# Fitting an antibody to the acidic face of acyl carrier protein

The site on this bacterial acyl carrier protein mixes two kinds of chemistry. Its mostly helical surface offers nonpolar side chains, which are favorable to bury, among aspartates and glutamates, which are costly to take out of water without a polar partner. A binder has to accommodate both. Here the binder is an antibody Fv, and its structures and the effects on binding all come from a model's predictions, with nothing measured.

Target: MADKLTRDTLKAHLFEVFQKHAQGKVTVTESSHITGDLGVDSLAVMEIVAELEDRYDMSFPDEELPKIRTVGDVIATLAKRLEADGRLA

Starting design: VH: EVQLVQSGAEVKKPGESLRISCKGSGYSFSRYSIEWVRQMPGKGLEWMGDISFKDLEKNYSPSFQGHVTISADKSISTAYLQWSSLKASDTAMYYCARALRMGSYIITYWGQGTLVTVSS VL: DIVMTQTPLSLPVTPGEPASISCKSSQSLFDEEENKNYLTWYLQKPGQSPQLLIYWASNRVSGVPDRFSGSGSGTDFTLKISRVEAEDVGVYYCQNSLTVPITFGQGTKLEIK

A model of the two together, with the target as the first chain:
Amino acid sequence: MADKLTRDTLKAHLFEVFQKHAQGKVTVTESSHITGDLGVDSLAVMEIVAELEDRYDMSFPDEELPKIRTVGDVIATLAKRLEADGRLA
Amino acid sequence: EVQLVQSGAEVKKPGESLRISCKGSGYSFSRYSIEWVRQMPGKGLEWMGDISFKDLEKNYSPSFQGHVTISADKSISTAYLQWSSLKASDTAMYYCARALRMGSYIITYWGQGTLVTVSS
Amino acid sequence: DIVMTQTPLSLPVTPGEPASISCKSSQSLFDEEENKNYLTWYLQKPGQSPQLLIYWASNRVSGVPDRFSGSGSGTDFTLKISRVEAEDVGVYYCQNSLTVPITFGQGTKLEIK
């Protein structure tokens, strides 16, 4: 079954993922700083990225990884990669 | 959930060959390498070498170069450690562990270990 | 090869008291480009595999109690436990995570006395 991928479905999924990893104190938004606002340690961020690569069968460019600071940064990078592959509706 | 499951304990004689395995699941393999670490009875941790699933490139500790072979089968997410001829001094616990390969070697998860006993 | 030297090798501690473990590397573990010290700490509890405690010298992994803290830079690093508990018993290892060959300190066995 091929589910349609949209920016909204990516956003909903990533909000769920980051909410699970947040220290339970704040609501996740696109502007949330992953380490500063959500308390997600930097190693956990990198492991989440690796998980998303497996889930969506894609790769984050290495040069984009240091630029990731907010939840919105992850969503934008993921959407950009999927769009380039023709996988984003 | 991340898992590294190693093959069971082995009792061998000197001169015999052996291959032990480490099967990974629950994570993307391209960002990680599998590290092999020896712990002799009552001793500390010794890195033996690693293999990257991205390109199957290997590194060996100088102490283990030529004594063991590290390999992997990407299709079943499994890394291997192999001896062509075991010695009594190979008696040890052997861990596989995964290291995150994003500019450094942080070991993030360890297998349960495989005890290898080599005696006459 | 980067030699990692831990002191002490044996550390008997009374529960509730602090503990401190030193790790010195033969070469700097500081990466100027990333502005990070690539020093990692593990705990191996009795009968268990090692587990990651601290990475980049001072960053605790999620789930590690905040009584554990790491500090230091360059070649000199310290792991501190502010109040030792019975579950903290085991062998602590520092690791060069900067480059291959990966090298470990000799280990510090923390025991309740």

H: marks the antibody's heavy chain and L: its light chain, while target residues have no prefix. Numbering is sequential along each chain. Every mutant is built from, and compared with, the working design, meaning the best so far.

## 1. H:E57K, H:L100I and H:M102F

In CDR-H3, H:L100 rests on M46, and H:M102 on M46 and L65. H:E57 has no steady target contact.

The mutant is a better predicted binder and becomes the working design. H:I100 extends to E47 and H:F102 to V49, while H:K57 stays out of contact. H:S30 gains a hydrogen bond to E53, although the light chain loses bonds to D41 and S42. Fuller nonpolar coverage may explain the gain, as may a more positive charge near an acidic target.

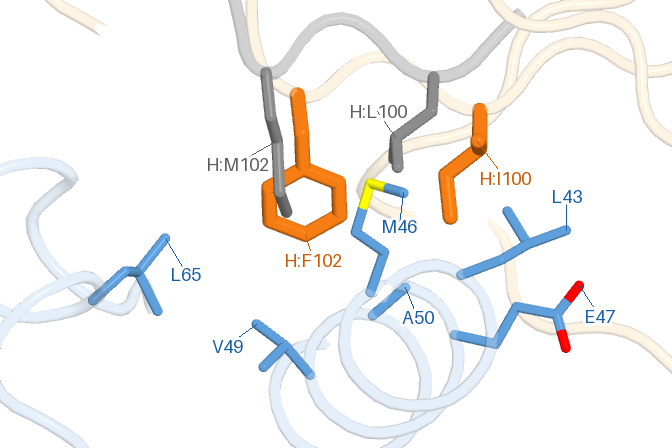
H:M102F and H:L100I near M46, E47, V49 and L65, with old side chains gray, new ones orange and target residues blue. These views use one predicted model apiece and draw its polar contacts as dashes; the text follows the consensus of the predictions, so the two can differ.

## 2. H:R31N, H:R98Y and H:I100F

H:R31 forms salt bridges with E53 and D62, hydrogen-bonds to the F60 backbone and lies against A50. H:R98 pairs with E47, and H:I100 touches M46 and E47.

The predicted effect is strongly negative, and the model cannot place the antibody reliably. Neither asparagine nor tyrosine can replace a salt bridge, so lost charge pairing is a likely cause, though the bulkier H:F100 could contribute.

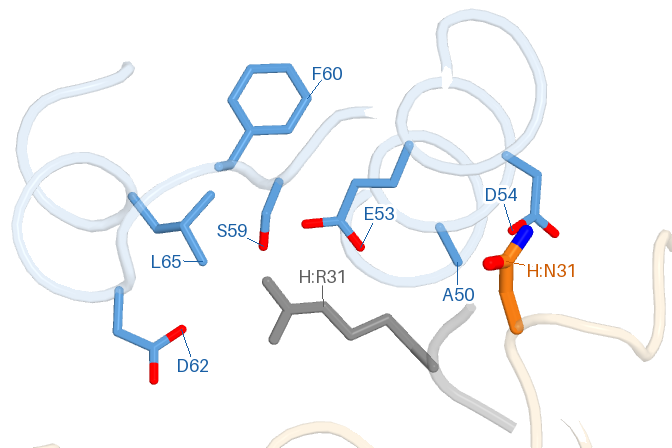
H:R31N overlaid on the earlier pose, near E53, F60 and D62.

## 3. H:F29V and H:I106M

H:F29 only grazes D54, and H:I106 only grazes M46.

These changes are expected to reduce affinity sharply, and no dependable pose emerges. Such faint contacts do not explain this. The original side chains may support the shapes of CDR-H1 and CDR-H3.

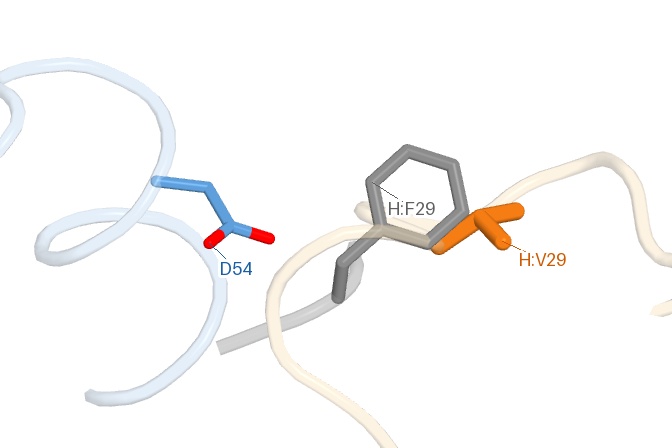
H:F29V overlaid on the earlier pose, beside D54.

## 4. H:S52L and L:E34L

Neither H:S52 nor L:E34 touches the target consistently.

The predicted effect is positive, and both changes are kept. L:L34 now meets P66, while H:L52 remains out of contact. L:Y55 regains its bond to the S42 backbone, and H:S30 loses its bond to E53. Plausibly, leucine in CDR-L1 both adds nonpolar contact and removes a repulsive charge.

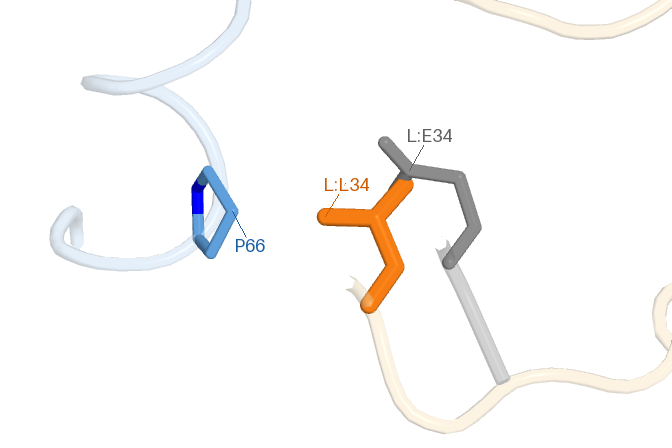
L:E34L beside P66.

## 5. H:F102I and L:N35G

H:F102 covers M46, V49 and L65, whereas L:N35 makes no lasting contact.

This is a poorer predicted binder, so the working design stands. H:I102 keeps M46 and L65 but misses V49, suggesting that the shorter, branched side chain fits the patch less well. L:G35 makes no contact, but might loosen its loop.

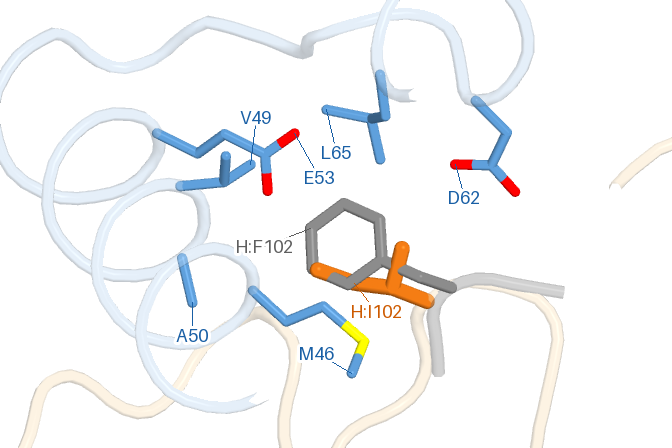
H:F102I near M46, V49 and L65.

## 6. H:S28Y and H:F102A

H:S28 sits against D54, and H:F102 spans the patch formed by M46, V49 and L65.

The pair is expected to reduce affinity and is dropped. H:Y28 merely brushes D54, and H:A102 has no steady contact. A methyl group is probably too small to reach the surface that the ring covered.

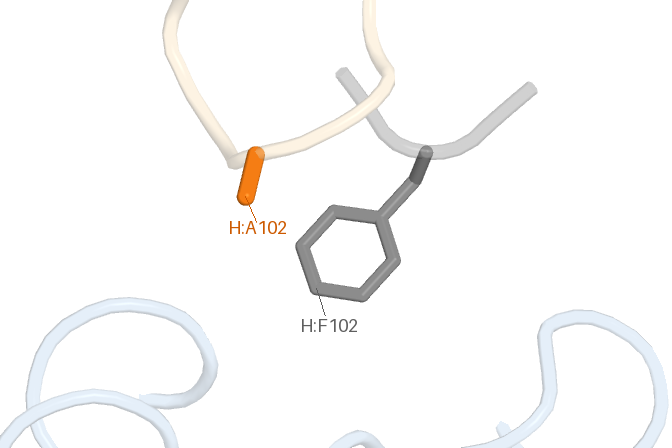
H:F102A with the old binder overlaid on the new pose, and no target residue close enough to draw.

## 7. H:F102L, L:Y55M and L:W56Y

Besides H:F102 on its patch, this mutant alters neighboring light-chain aromatics. The framework residue L:Y55 lies against S42 and L43 and hydrogen-bonds to their backbone. L:W56 covers S42 and M46.

It is a much poorer predicted binder. H:L102 still reaches M46, V49 and L65. L:M55 touches S42, L43 and M46 but makes no hydrogen bonds, and L:Y56 hardly reaches M46. Losing the tyrosine hydroxyl and the broad tryptophan ring seems the likeliest explanation.

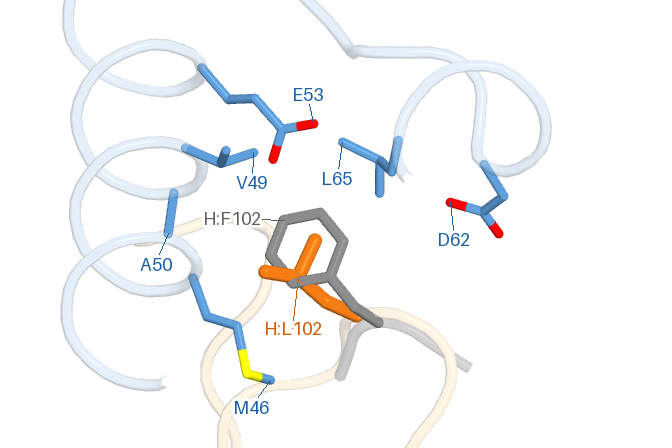
H:F102L near M46, V49 and L65.

## 8. H:F102L, L:W56L and L:R60K

H:F102 contacts M46, V49 and L65, L:W56 contacts S42 and M46, and L:R60 skims D41.

The predicted effect is negative, and the mutant is set aside. H:L102 misses L65 this time, L:L56 only grazes S42 and M46, and L:K60 has no steady partner. Smaller side chains probably leave the nonpolar surface less well covered.

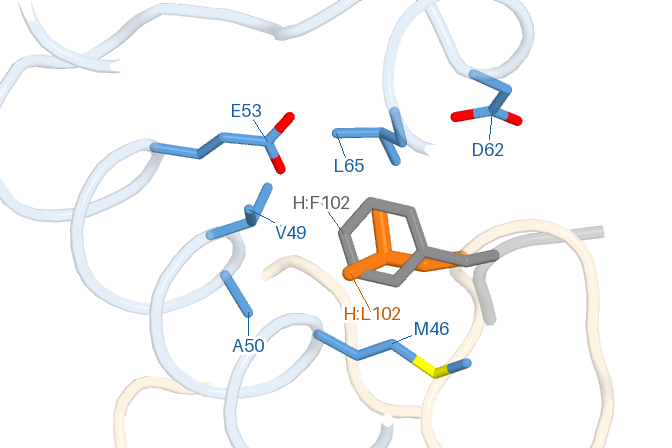
H:F102L with M46, V49 and L65 nearby.

## 9. H:S30H, H:Y32G and H:T108S

H:S30 hydrogen-bonds to D54, H:Y32 rests on A50, and H:T108 on L43.

Affinity is expected to fall steeply. The pose shifts: H:H30 engages D54 closely, and H:R31 leaves A50 while gaining a salt bridge to D57. H:G32 and H:S108 lose contact. The new polar bonds apparently cannot make up for the altered fit, a reminder that added contacts need not improve a design.

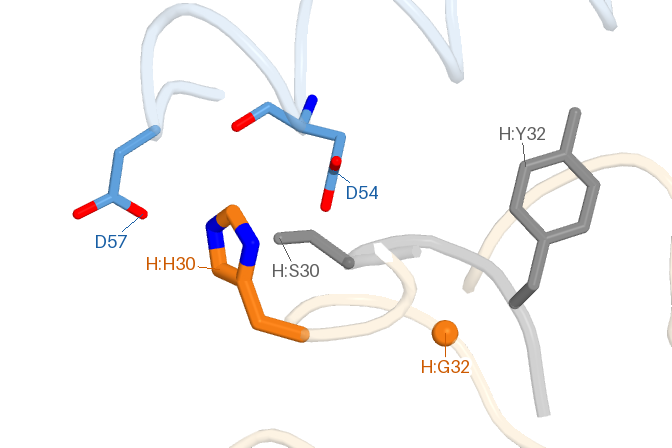
H:S30H and H:Y32G near D54 and D57, with the old binder overlaid on the new pose.

## 10. H:Y32M and L:L34I

H:Y32 lies against A50, and L:L34 against P66.

The predicted effect is about neutral, and the working design is retained. H:M32 leaves A50 and L:I34 only skims P66, while H:S30 picks up a bond to E53. The weakened contacts may be minor, or the new bond may offset them. Losing the contact between H:Y32 and A50 therefore seems insufficient to explain mutant 9.

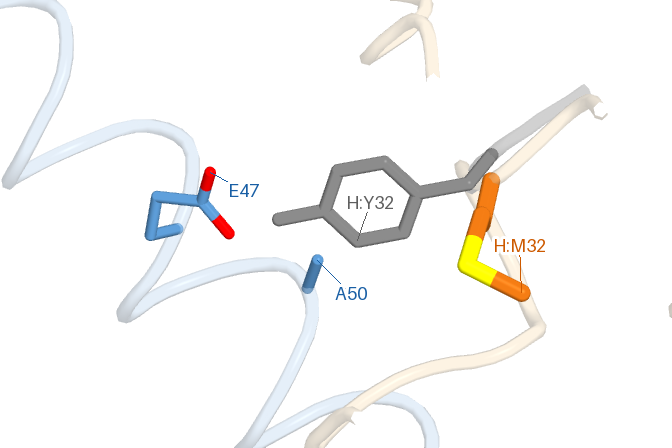
H:Y32M near E47 and A50.

## 11. H:R31K, H:Y32K and L:Y55L

H:R31 links E53, D62 and the F60 backbone, H:Y32 touches A50, and L:Y55 bonds to the backbone of S42 and L43.

The predicted effect is severely negative, with no trustworthy placement of the antibody. Lysine keeps the charge but lacks arginine's flat, branching array of hydrogen-bond donors, and leucine has no hydroxyl. Either loss could matter, and extra positive charge is not enough to compensate.

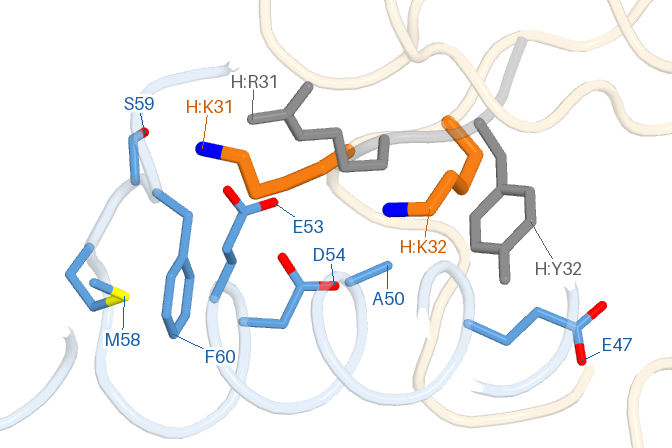
H:R31K and H:Y32K overlaid on the earlier pose, near A50, E53 and F60.

## 12. H:F102M and H:T108Q

H:F102 occupies its nonpolar patch, and H:T108 touches L43.

Expected affinity is essentially unchanged, so neither change is adopted. H:M102 covers M46, V49 and L65. H:Q108 keeps L43 and hydrogen-bonds to E47, as H:Y109 now does too, while L:E33 comes close to the like-charged E63. Methionine may be an adequate substitute, or the new bonds may mask a cost.

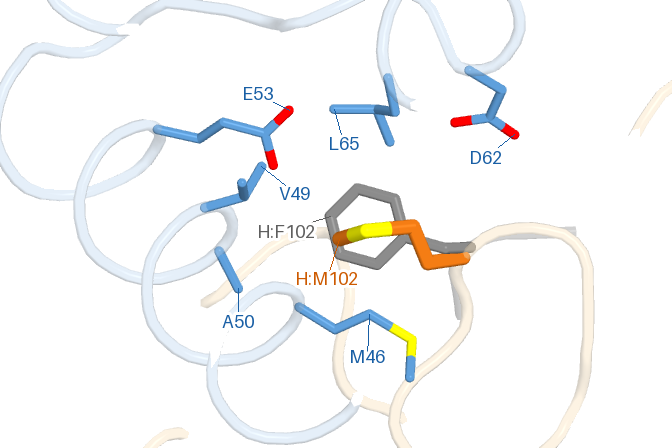
H:F102M near M46, V49 and L65.

## 13. H:F102Y, H:G103V and L:Y55R

H:F102 sits on M46, V49 and L65, and the adjacent H:G103 brushes D62. L:Y55 holds the backbone of S42 and L43.

The result is a far poorer predicted binder whose pose is uncertain. Any of the changes could be responsible: tyrosine brings a hydroxyl to a nonpolar patch, valine restricts a backbone that glycine left free, and arginine removes the ring beside L43.

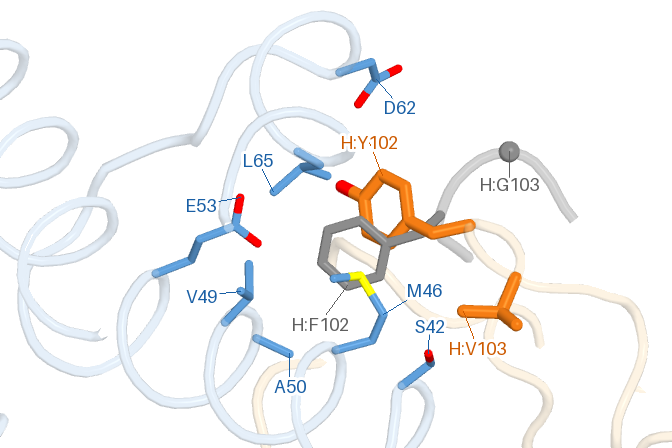
H:F102Y and H:G103V near M46, V49, D62 and L65.

## 14. L:E33K and L:Y38L

Both residues belong to CDR-L1, and neither has a steady target contact.

The changes are expected to enhance affinity and join the working design. L:K33 lightly touches E63, while L:L38 makes no contact. The H:G103 backbone now bonds to D62, and H:I106 and L:Y55 settle against M46. Charge reversal near E63 plausibly helps, although L:L38 could also let the loops sit differently.

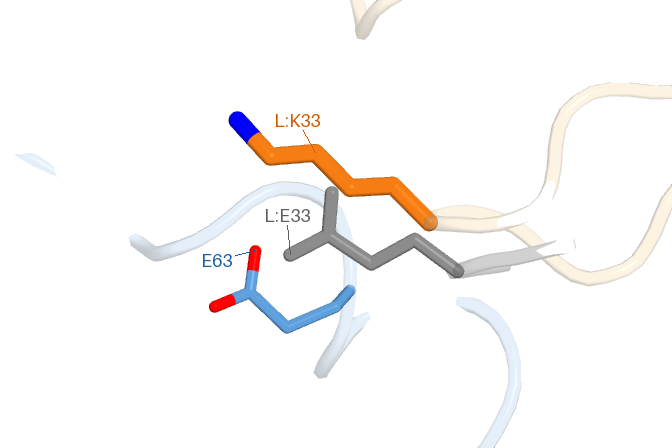
L:E33K beside E63, with the old binder overlaid on the new pose.

## 15. H:F102M, L:K33E and L:L34E

H:F102 now reaches A50 as well as M46, V49 and L65. L:K33 grazes E63, and L:L34 rests on D62.

Restoring these starting residues gives a poorer predicted binder, which is discarded. H:M102 misses A50, neither glutamate makes steady contact, and H:G103 and H:I106 lose their hold on D62 and M46. Since methionine was tolerated in mutant 12, repulsion from D62 and E63 is the stronger suspect.

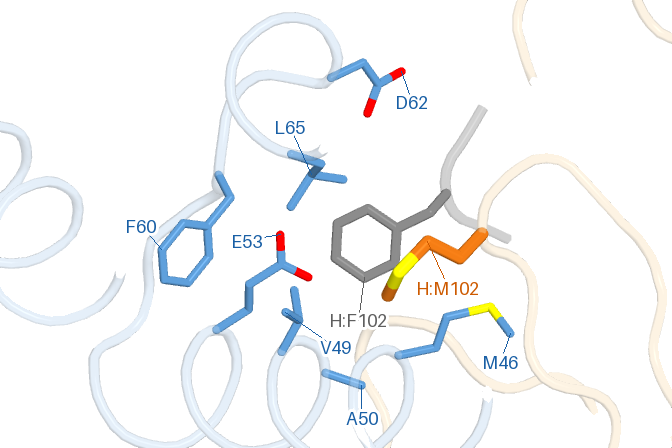
H:F102M near M46, V49, A50 and L65.

## 16. H:R98K and L:K33G

H:R98 forms a salt bridge with E47, and L:K33 lies at the edge of E63.

The predicted effect is negative, and both originals stay. H:K98 fails to hold E47 and L:G33 only brushes P66, though H:S30 gains a bond to E53. Lysine may lack the reach or geometry for the bridge, while glycine removes a charge that suited its surroundings.

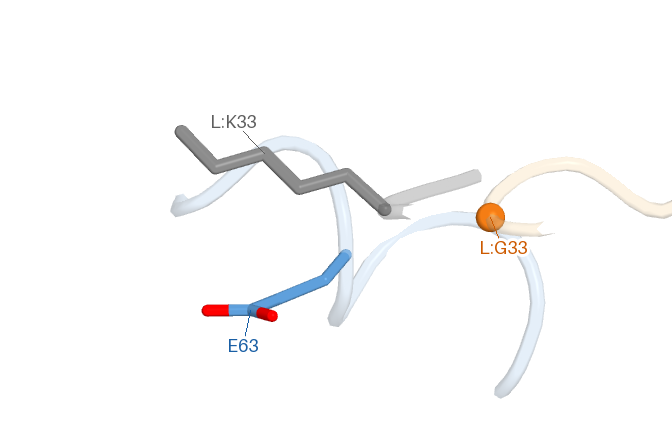
L:K33G beside E63.

## 17. H:Y105I, L:D31S and L:N59D

H:Y105 and L:D31 have no consistent contacts, and L:N59 just reaches S42.

This mutant is a better predicted binder and becomes the working design. H:I105 and L:S31 remain out of contact, and L:D59 still only grazes S42. Elsewhere, H:F102 gains F60, and H:S30 loses its backbone bond to D54. The changed residues' contacts do not explain the gain, which may reflect repositioning of CDR-H3.

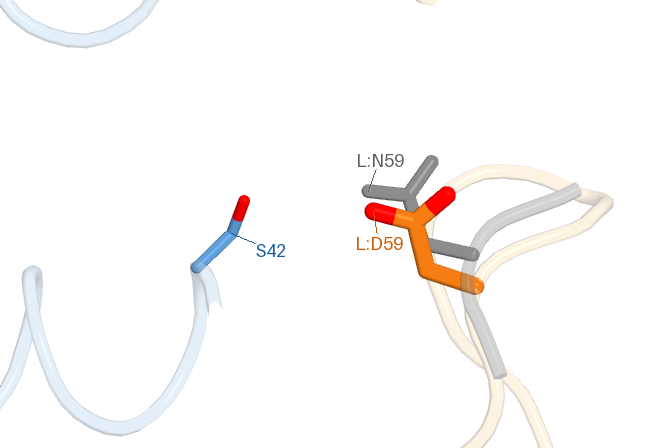
L:N59D beside S42.

## 18. H:S28D and L:Y55A

H:S28 hydrogen-bonds to D54. L:Y55 bonds to the backbone of S42 and L43 and lies against both residues and M46.

These changes are expected to reduce affinity and are not kept. H:D28 scarcely touches the like-charged D54, and L:A55 loses contact. The bridge from H:R98 to E47 also disappears. L:W56 reaches L43 and L:D59 bonds to S42, but this apparently does not replace what was lost.

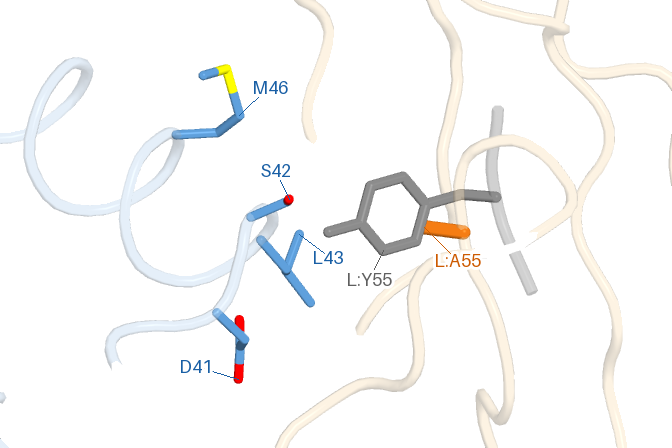
L:Y55A near D41, S42, L43 and M46.

## What this target wants from a binder

The best design overall is mutant 17, which also carries the changes of mutants 1, 4 and 14. It is a far better predicted binder than the start, with a confidently modelled interface.

Final design: VH: EVQLVQSGAEVKKPGESLRISCKGSGYSFSRYSIEWVRQMPGKGLEWMGDILFKDLKKNYSPSFQGHVTISADKSISTAYLQWSSLKASDTAMYYCARAIRFGSIIITYWGQGTLVTVSS VL: DIVMTQTPLSLPVTPGEPASISCKSSQSLFSEKLNKNLLTWYLQKPGQSPQLLIYWASDRVSGVPDRFSGSGSGTDFTLKISRVEAEDVGVYYCQNSLTVPITFGQGTKLEIK

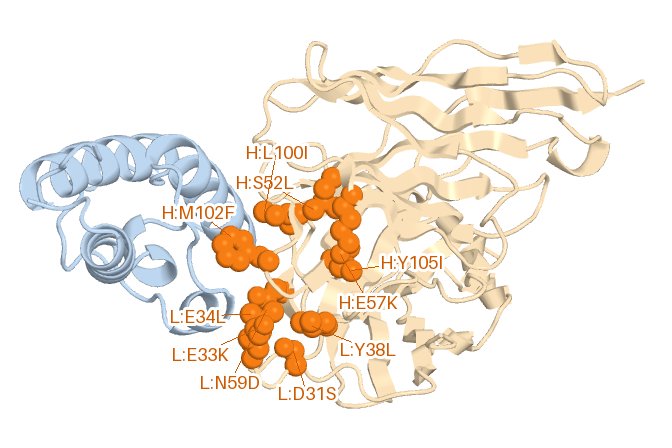
The final complex, with the target pale blue, the binder pale orange and side chains that differ from the start as orange spheres.

Every mutant combines changes, so preferences at single positions are inferences. At the center, the predictions favor nonpolar coverage of M46, V49 and L65 by H:F102, with H:I100, H:I106 and L:W56 also gathered around M46. Methionine at H:102 can be tolerated, but mutants with alanine, isoleucine, leucine or tyrosine there all fare worse.

Around that center, they favor precise polar partners: H:R31 for E53, D62 and the F60 backbone, H:R98 for E47, and the L:Y55 hydroxyl for the backbone of S42 and L43. H:S28 and H:S30 supply hydrogen bonds to D54, and H:G103 offers its backbone to D62. In CDR-L1, L:K33 and L:L34 suit the edge formed by D62 and E63.

The predictions argue against acidic side chains directly facing target carboxylates, although L:D59 shows that an acid can be accommodated elsewhere. They also discourage replacing the salt-bridging arginines, even with lysine, shrinking L:Y55 or L:W56, and assuming that lightly touching residues such as H:F29 and H:I106 are free to change.